# Mutating a minibinder against ribosomal protein bS6

The target was small ribosomal subunit protein bS6 from Chloroflexota.

Target sequence: MRHYELTYIIASDVDEEAFNKALAQVQQWVEELGGRITETHRWGRRKLAYQIREYTEGHYVTQQLELPPQATKALERNLRLYVPIIRYLLVRADE

Starting binder sequence: SEEEEDLKVIFRYFGDNLSPEVREALETLYRKYKRYYRSRGYTYREYRVEVFFQLQGYYDDKEALIEAARKALAQ

Predicted starting complex, target first:
Amino acid sequence: MRHYELTYIIASDVDEEAFNKALAQVQQWVEELGGRITETHRWGRRKLAYQIREYTEGHYVTQQLELPPQATKALERNLRLYVPIIRYLLVRADE
Amino acid sequence: SEEEEDLKVIFRYFGDNLSPEVREALETLYRKYKRYYRSRGYTYREYRVEVFFQLQGYYDDKEALIEAARKALAQ
């Protein structure tokens, strides 16, 4: 198990149900891969540094994870293929 | 320091065997983007994420990374 920090941006045009479904989907992937989410920070709706697809804003979420190191590629693949998430970044957090 | 820890995360993300030229480019652009976001009032937690996103865009093109750093230094 290693500690990771995952930040992802959910498309600004999702409704509340779709937003909550995206959060649940990420949690499900982390749990299926043998990890757990230890902390969640919802930034809210923020302006993007540059346009991604048709979006100039998005919902930023940062989560602290415990995850087997060998599972990171699978998690990133899931995030990459999931349309409501327009960007993500998974980094190893030491401490 | 916060900068030292951020760069450690960045170097690890890009790989353990980065050339000195790539490392210097990452440091240069990290400082450029940090300065930009701090000037916009971003807190540490906010600007470190935005800086990471900016650098992530160069992951697959180290030559573009080096060129961007060169241009930043010329300004």

All structures and binding effects described here were predicted by computation, and none was measured in a laboratory.

## Arg48 to Phe

The first candidate changed Arg48 to Phe in the binder's third helix and was predicted to be very harmful relative to the starting design, which served as the baseline. Arg48 had formed a salt bridge with target Glu5. Phenylalanine has no charge to offer that partner, a plausible cause, although the mutant could not be placed reliably on the target.

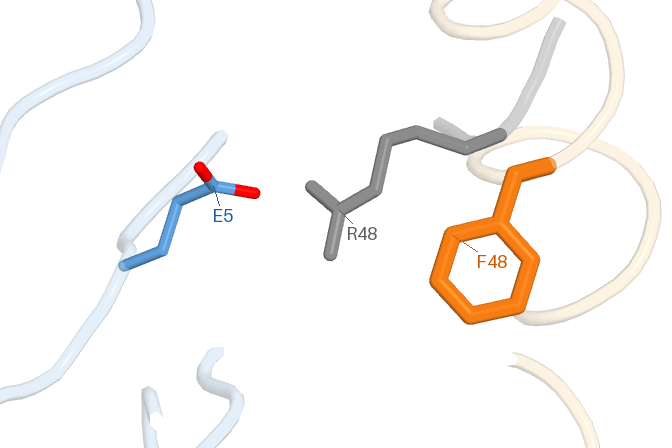
Binder Arg48 to Phe is shown beside target Glu5, with the old side chain in gray, the new one in orange and the target residue in blue. The close-ups each come from a single predicted structure, whose polar contacts are dashed; the text goes by what most predictions agree on, which may be fewer bonds.

## Phe53 to Asp

Mutating binder Phe53 to Asp, also in helix 3, was predicted to do great harm. The ring had rested against target Thr7, Ile9, Tyr60, Arg87, Tyr88 and Leu89, while its backbone hydrogen-bonded to Arg87. No trustworthy arrangement emerged for the mutant complex. A small, charged side chain probably could neither cover this patch of the target's strands nor shed its water cheaply.

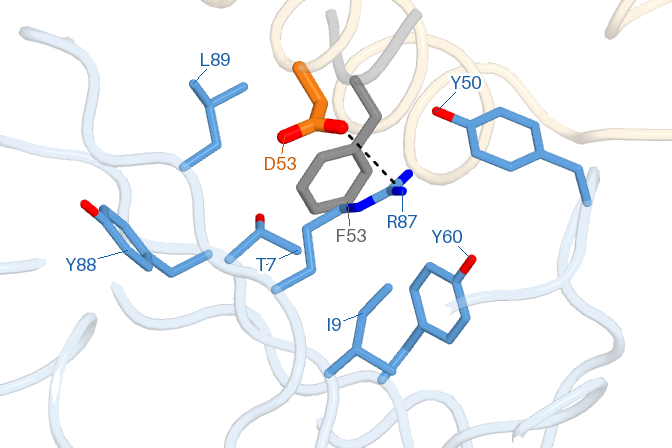
Binder Phe53 to Asp appears among target residues including Thr7, Ile9, Tyr60 and Leu89.

## Tyr37 to Glu

In helix 2 of the binder, Tyr37 to Glu was predicted to be harmful. The tyrosine had only grazed target Ala49, and the glutamate made no lasting contact with the target. So small a change at the interface did not readily explain the result.

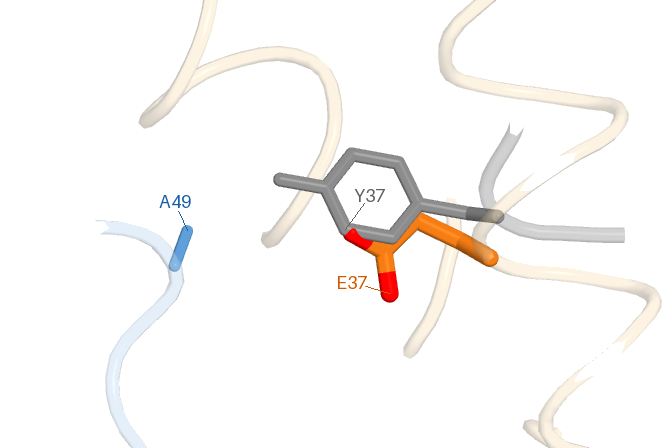
Binder Tyr37 to Glu is shown near target Ala49.

## Arg31 to Lys

Binder Arg31 to Lys was predicted to be harmless but brought no gain, so it was not kept. Neither side chain engaged the target steadily from this helix 2 position. Elsewhere, binder Tyr13, Tyr37 and Gln54 gained packing against target Val91, Ala49 and Tyr50, respectively, while the salt bridge from binder Arg45 to target Glu39 disappeared. These shifts either balanced out or mattered little.

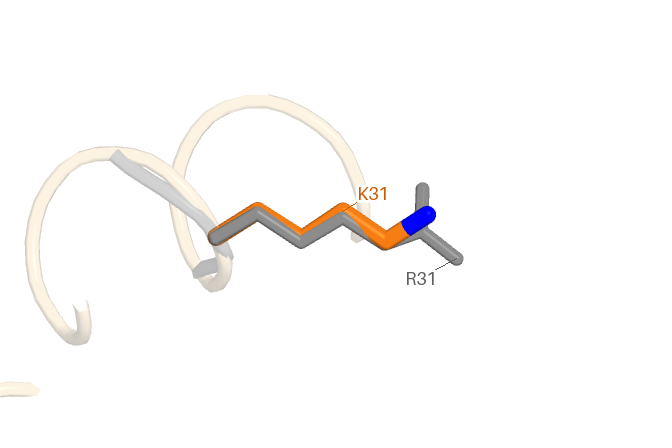
Binder Arg31 to Lys is shown with no target residue near enough to draw.

## Tyr13 to Leu

The prediction for binder Tyr13 to Leu, in helix 1, was a harmful one. Both side chains lay against target Leu89, though leucine may have covered it less well than the larger ring. Binder Arg45 also lost its salt bridge to target Glu39, but the previous candidate had tolerated that loss, so the cause remained uncertain.

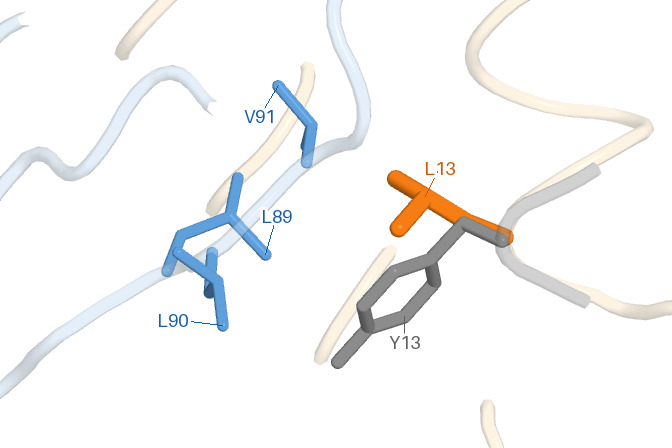
Binder Tyr13 to Leu is drawn with target Leu89, Leu90 and Val91.

## Glu50 to Arg

Reversing a charge in helix 3, binder Glu50 to Arg was predicted to be severely harmful. Glu50 had hydrogen-bonded to target Tyr60 and packed against it, whereas the mutant's position on the target was too uncertain to interpret. Arginine cannot replace a carboxylate as a hydrogen bond acceptor, and nearby target Arg46 and Lys47 may also have repelled it.

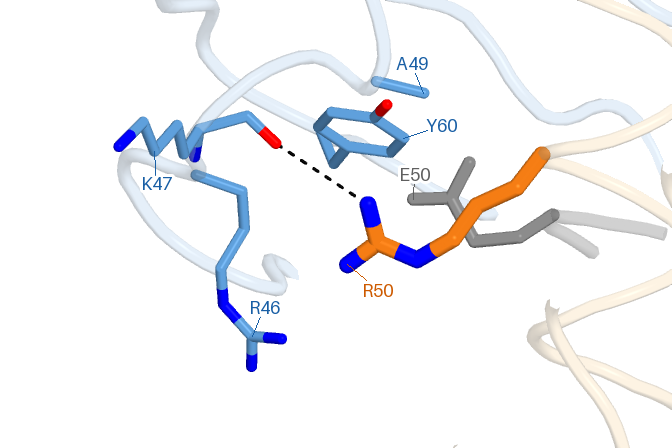
Binder Glu50 to Arg appears with target Arg46, Lys47, Ala49 and Tyr60.

## Gly57 to Asp

Changing binder Gly57 to Asp in helix 3 was predicted to be helpful, and this candidate became the baseline. Glycine, lacking a side chain, had only brushed target Arg87. Aspartate formed a salt bridge with that arginine and both hydrogen-bonded to and packed against target Tyr50. The gain probably came from placing one carboxylate within reach of a positive charge and a hydrogen bond donor.

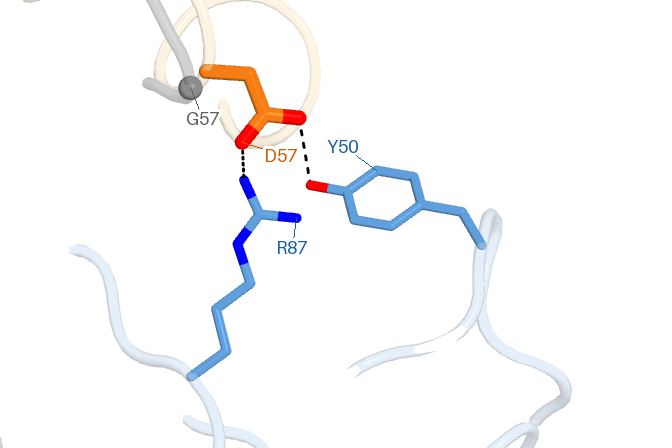
Binder Gly57 to Asp is shown with target Tyr50 and Arg87.

## Phe53 to Ile

Against the baseline that now carried Asp57, binder Phe53 to Ile was predicted to be harmful. Isoleucine kept the backbone hydrogen bond to target Arg87 and the contact with Leu89, but gave up the ring's packing against Thr7, Ile9, Arg87 and Tyr88. Being hydrophobic was apparently not enough, since the shorter, branched side chain reached only part of the patch.

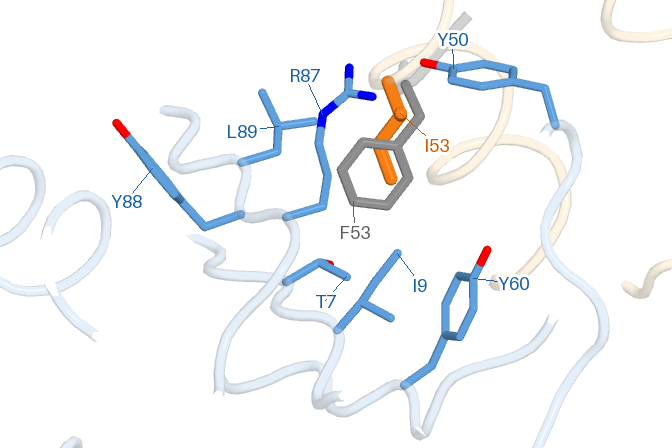
Binder Phe53 to Ile is drawn among target residues including Thr7, Ile9, Arg87, Tyr88 and Leu89.

## Val9 to Ala

Trimming binder Val9 to Ala in helix 1 came out as harmless in the prediction, with no advantage over the baseline, which kept valine. The contact with target Val91 vanished, while binder Phe52 began to pack there and may have compensated. The candidate also tolerated losing the salt bridge from binder Arg45 to target Glu39 and the packing of binder Gln56 against target Leu89.

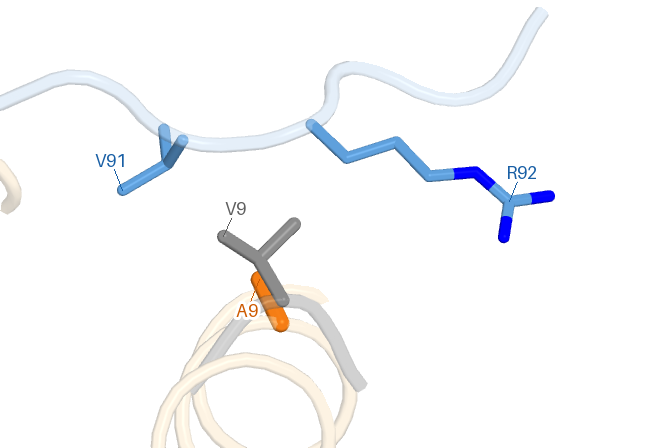
Binder Val9 to Ala appears beside target Val91 and Arg92.

## Gln56 to Glu

Harm was predicted for binder Gln56 to Glu in helix 3. Glutamine had hydrogen-bonded to target Arg87 and to the backbone of Tyr88 while leaning on Leu89. Glutamate kept the Leu89 contact and formed a salt bridge with Arg87, and binder Phe52 gained contact with target Val91, but the bond to Tyr88 was lost. An amide can donate a hydrogen bond to a backbone carbonyl and a carboxylate cannot, which suggested that this bond was worth more than the new charge pair.

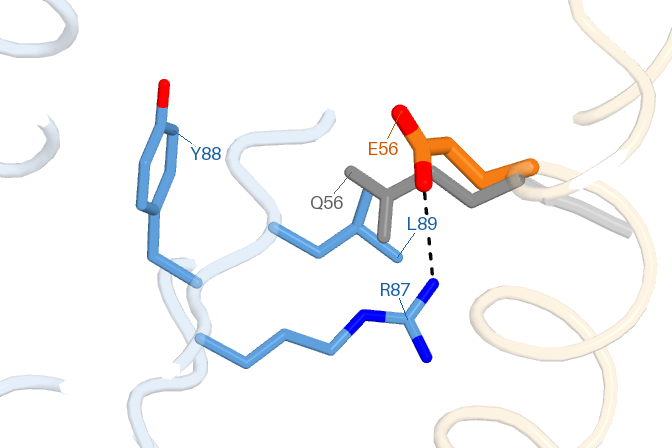
Binder Gln56 to Glu is shown with target Arg87, Tyr88 and Leu89.

## Gln56 to Met

At the same binder position, Gln56 to Met was predicted to be harmful. Methionine still touched target Leu89 but made neither the hydrogen bond to Arg87 nor the one to the Tyr88 backbone. Together with the glutamate result, this implied that the site rewarded the amide's hydrogen bonding beyond simple packing.

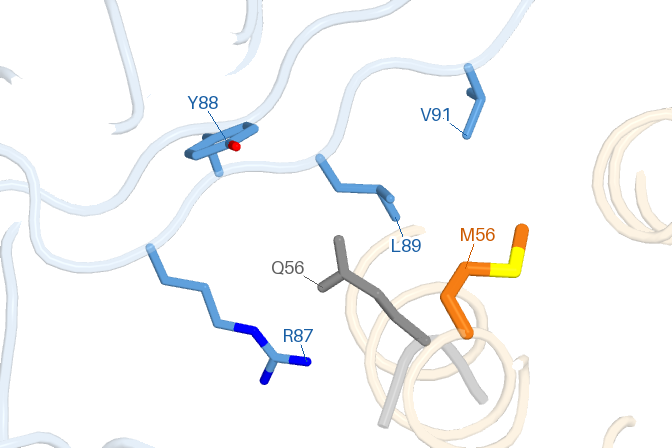
Binder Gln56 to Met is drawn with target Arg87, Tyr88, Leu89 and Val91.

## Asp57 to Pro

The binder mutation Asp57 to Pro was predicted to be harmful. The salt bridge to target Arg87 and the hydrogen bond and packing with Tyr50 gave way to glancing contacts. Binder Gln56 also left target Leu89, while binder Phe52 picked up target Val91. Besides removing the carboxylate, proline may have strained helix 3, because it lacks the backbone NH used in helical hydrogen bonds.

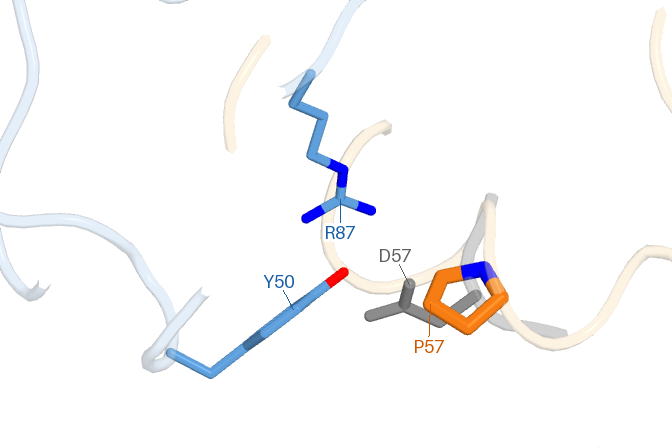
Binder Asp57 to Pro appears next to target Tyr50 and Arg87.

## Phe53 to Trp

Enlarging binder Phe53 to Trp was predicted to be highly harmful. Tryptophan retained most of the old contacts, traded target Thr7 for Tyr60 and added a hydrogen bond to the Tyr88 backbone. Farther away, binder Tyr37 gained packing against target Ala49, but binder Arg12 lost its hydrogen bond to the target Arg92 backbone, binder Tyr13 came off target Leu89, and binder Arg45 lost its bridge to target Glu39. The bulkier ring may have shifted the whole binder, making local contacts at the expense of distant ones.

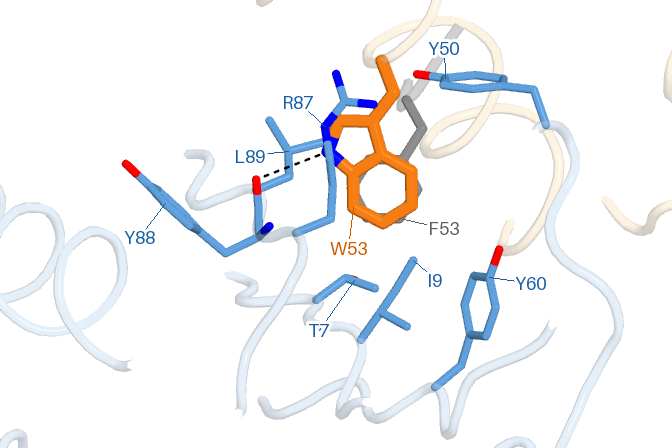
Binder Phe53 to Trp is shown among target residues including Thr7, Ile9, Tyr60 and Tyr88.

## Phe53 to Tyr

Binder Phe53 to Tyr added only a hydroxyl group, and its predicted effect was very harmful. Packing against target Thr7 was replaced by a hydrogen bond to that residue's backbone, and the ring's other contacts persisted. Binder Tyr37 and Glu50 gained packing against target Ala49, while binder Arg45 lost its bridge to target Glu39. These changes did not account well for so large a penalty. One possibility was that the hydroxyl cost more to bury in a snug site than its hydrogen bond returned.

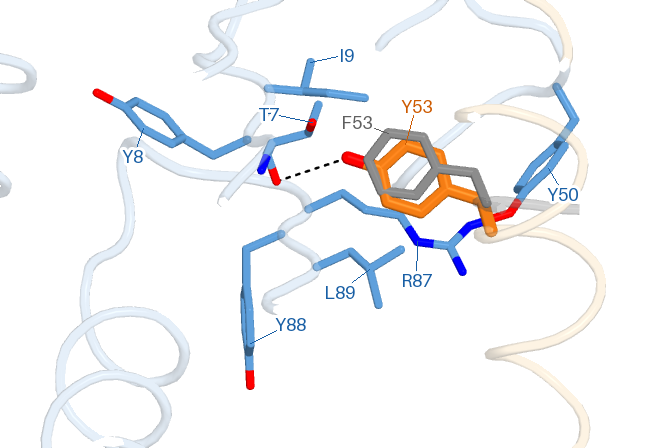
Binder Phe53 to Tyr is drawn with target residues including Thr7, Tyr8, Ile9 and Arg87.

## Val9 to Glu

Back in helix 1, binder Val9 to Glu was predicted to be harmful. Glutamate gave up valine's packing against target Val91 and only skimmed Arg92, forming no salt bridge. As with alanine, binder Phe52 gained contact with target Val91 and binder Gln56 lost contact with target Leu89. Since alanine had been tolerated, the likelier problem was a poorly paired charge beside a nonpolar surface.

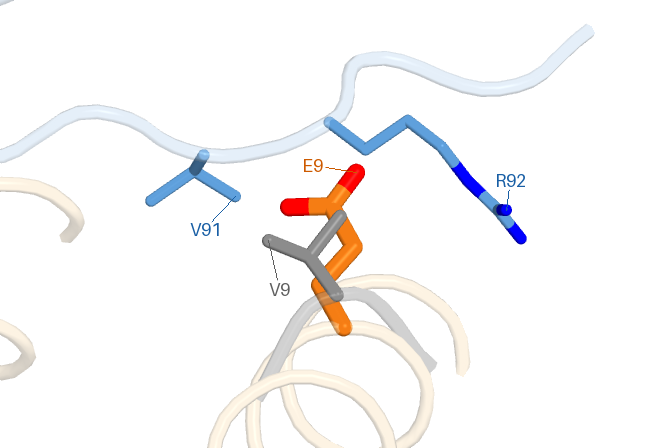
Binder Val9 to Glu appears with target Val91 and Arg92.

## Glu46 to Leu

In helix 3, binder Glu46 to Leu was predicted to be helpful, and it joined Asp57 in the baseline. Glutamate had packed against target Trp43 and formed a salt bridge with target Arg46, whereas leucine packed against both. Its neighbours adjusted too: binder Arg45 gained contact with target Trp43, and binder Val49 moved from Trp43 to target Tyr60. A nonpolar side chain probably suited the indole ring and the arginine's hydrocarbon stem well enough to outweigh the lost salt bridge.

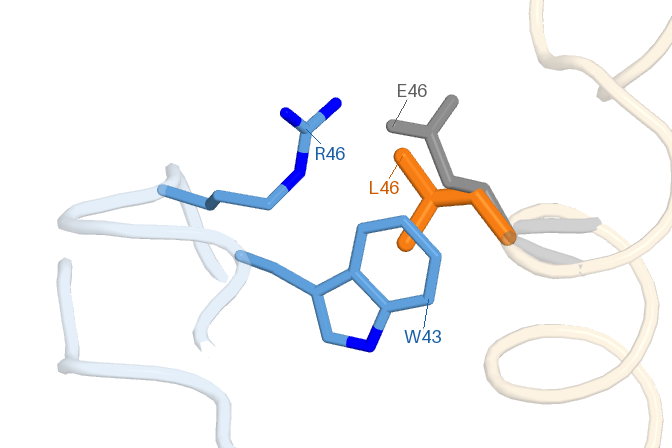
Binder Glu46 to Leu is shown beside target Trp43 and Arg46.

## Asp57 to Ser

With Leu46 in place, mutating binder Asp57 to Ser was predicted to be harmful, so aspartate stayed. Serine scarcely reached target Tyr50 and Arg87, and both the hydrogen bond and the salt bridge were gone. Glycine, proline and serine had all fallen short of aspartate, supporting the idea that this site needed the carboxylate's reach and charge.

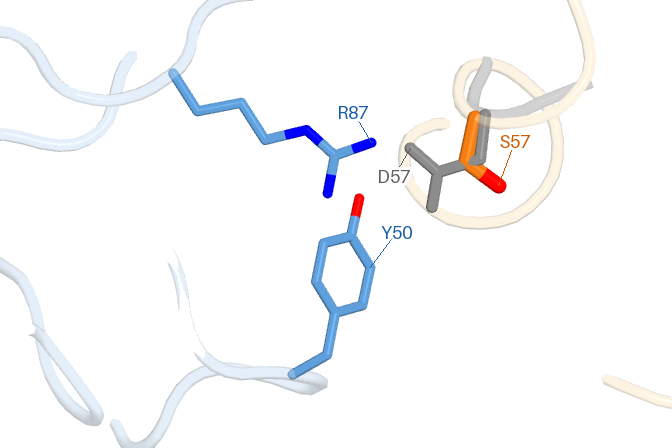
Binder Asp57 to Ser is drawn with target Tyr50 and Arg87.

## The resulting design

The best design carried Gly57 to Asp and Glu46 to Leu. Together they were predicted to be very helpful relative to the starting binder, and the interface was modelled with confidence.

Final binder sequence: SEEEEDLKVIFRYFGDNLSPEVREALETLYRKYKRYYRSRGYTYRLYRVEVFFQLQDYYDDKEALIEAARKALAQ

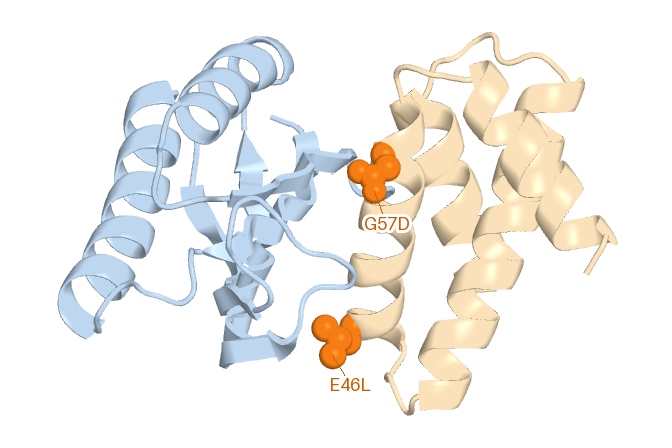
The whole final complex is shown with the target in pale blue, the binder in pale orange and the mutated side chains, Leu46 and Asp57, as orange spheres.

## What bS6 wants from a binder

The predictions favored a binder that laid helix 3 across the target's strands, with phenylalanine at position 53 covering target Thr7, Ile9 and Arg87 through Leu89. That site appeared to demand a nonpolar ring of just this size. Isoleucine was harmful, and aspartate, tryptophan and tyrosine were much more so.

Around that ring, the predictions favored closely matched polar groups on the binder: Arg48 for target Glu5, Glu50 for target Tyr60, the Gln56 amide for target Arg87 and the Tyr88 backbone, and Asp57 for target Tyr50 and Arg87. Binder position 46 did better with leucine than with glutamate against target Trp43 and Arg46. Outside helix 3, tyrosine was preferred to the replacements tried at binder positions 13 and 37, position 9 accepted valine or alanine, and position 31 accepted arginine or lysine.

The changes to avoid, according to the predictions, were resizing the ring at binder position 53 or making it polar, removing or reversing the charges at 48, 50 and 57, replacing the amide at 56, and putting an acid at 9. A new hydrogen bond or salt bridge did not guarantee better predicted binding, and each had to be weighed against the contacts it displaced.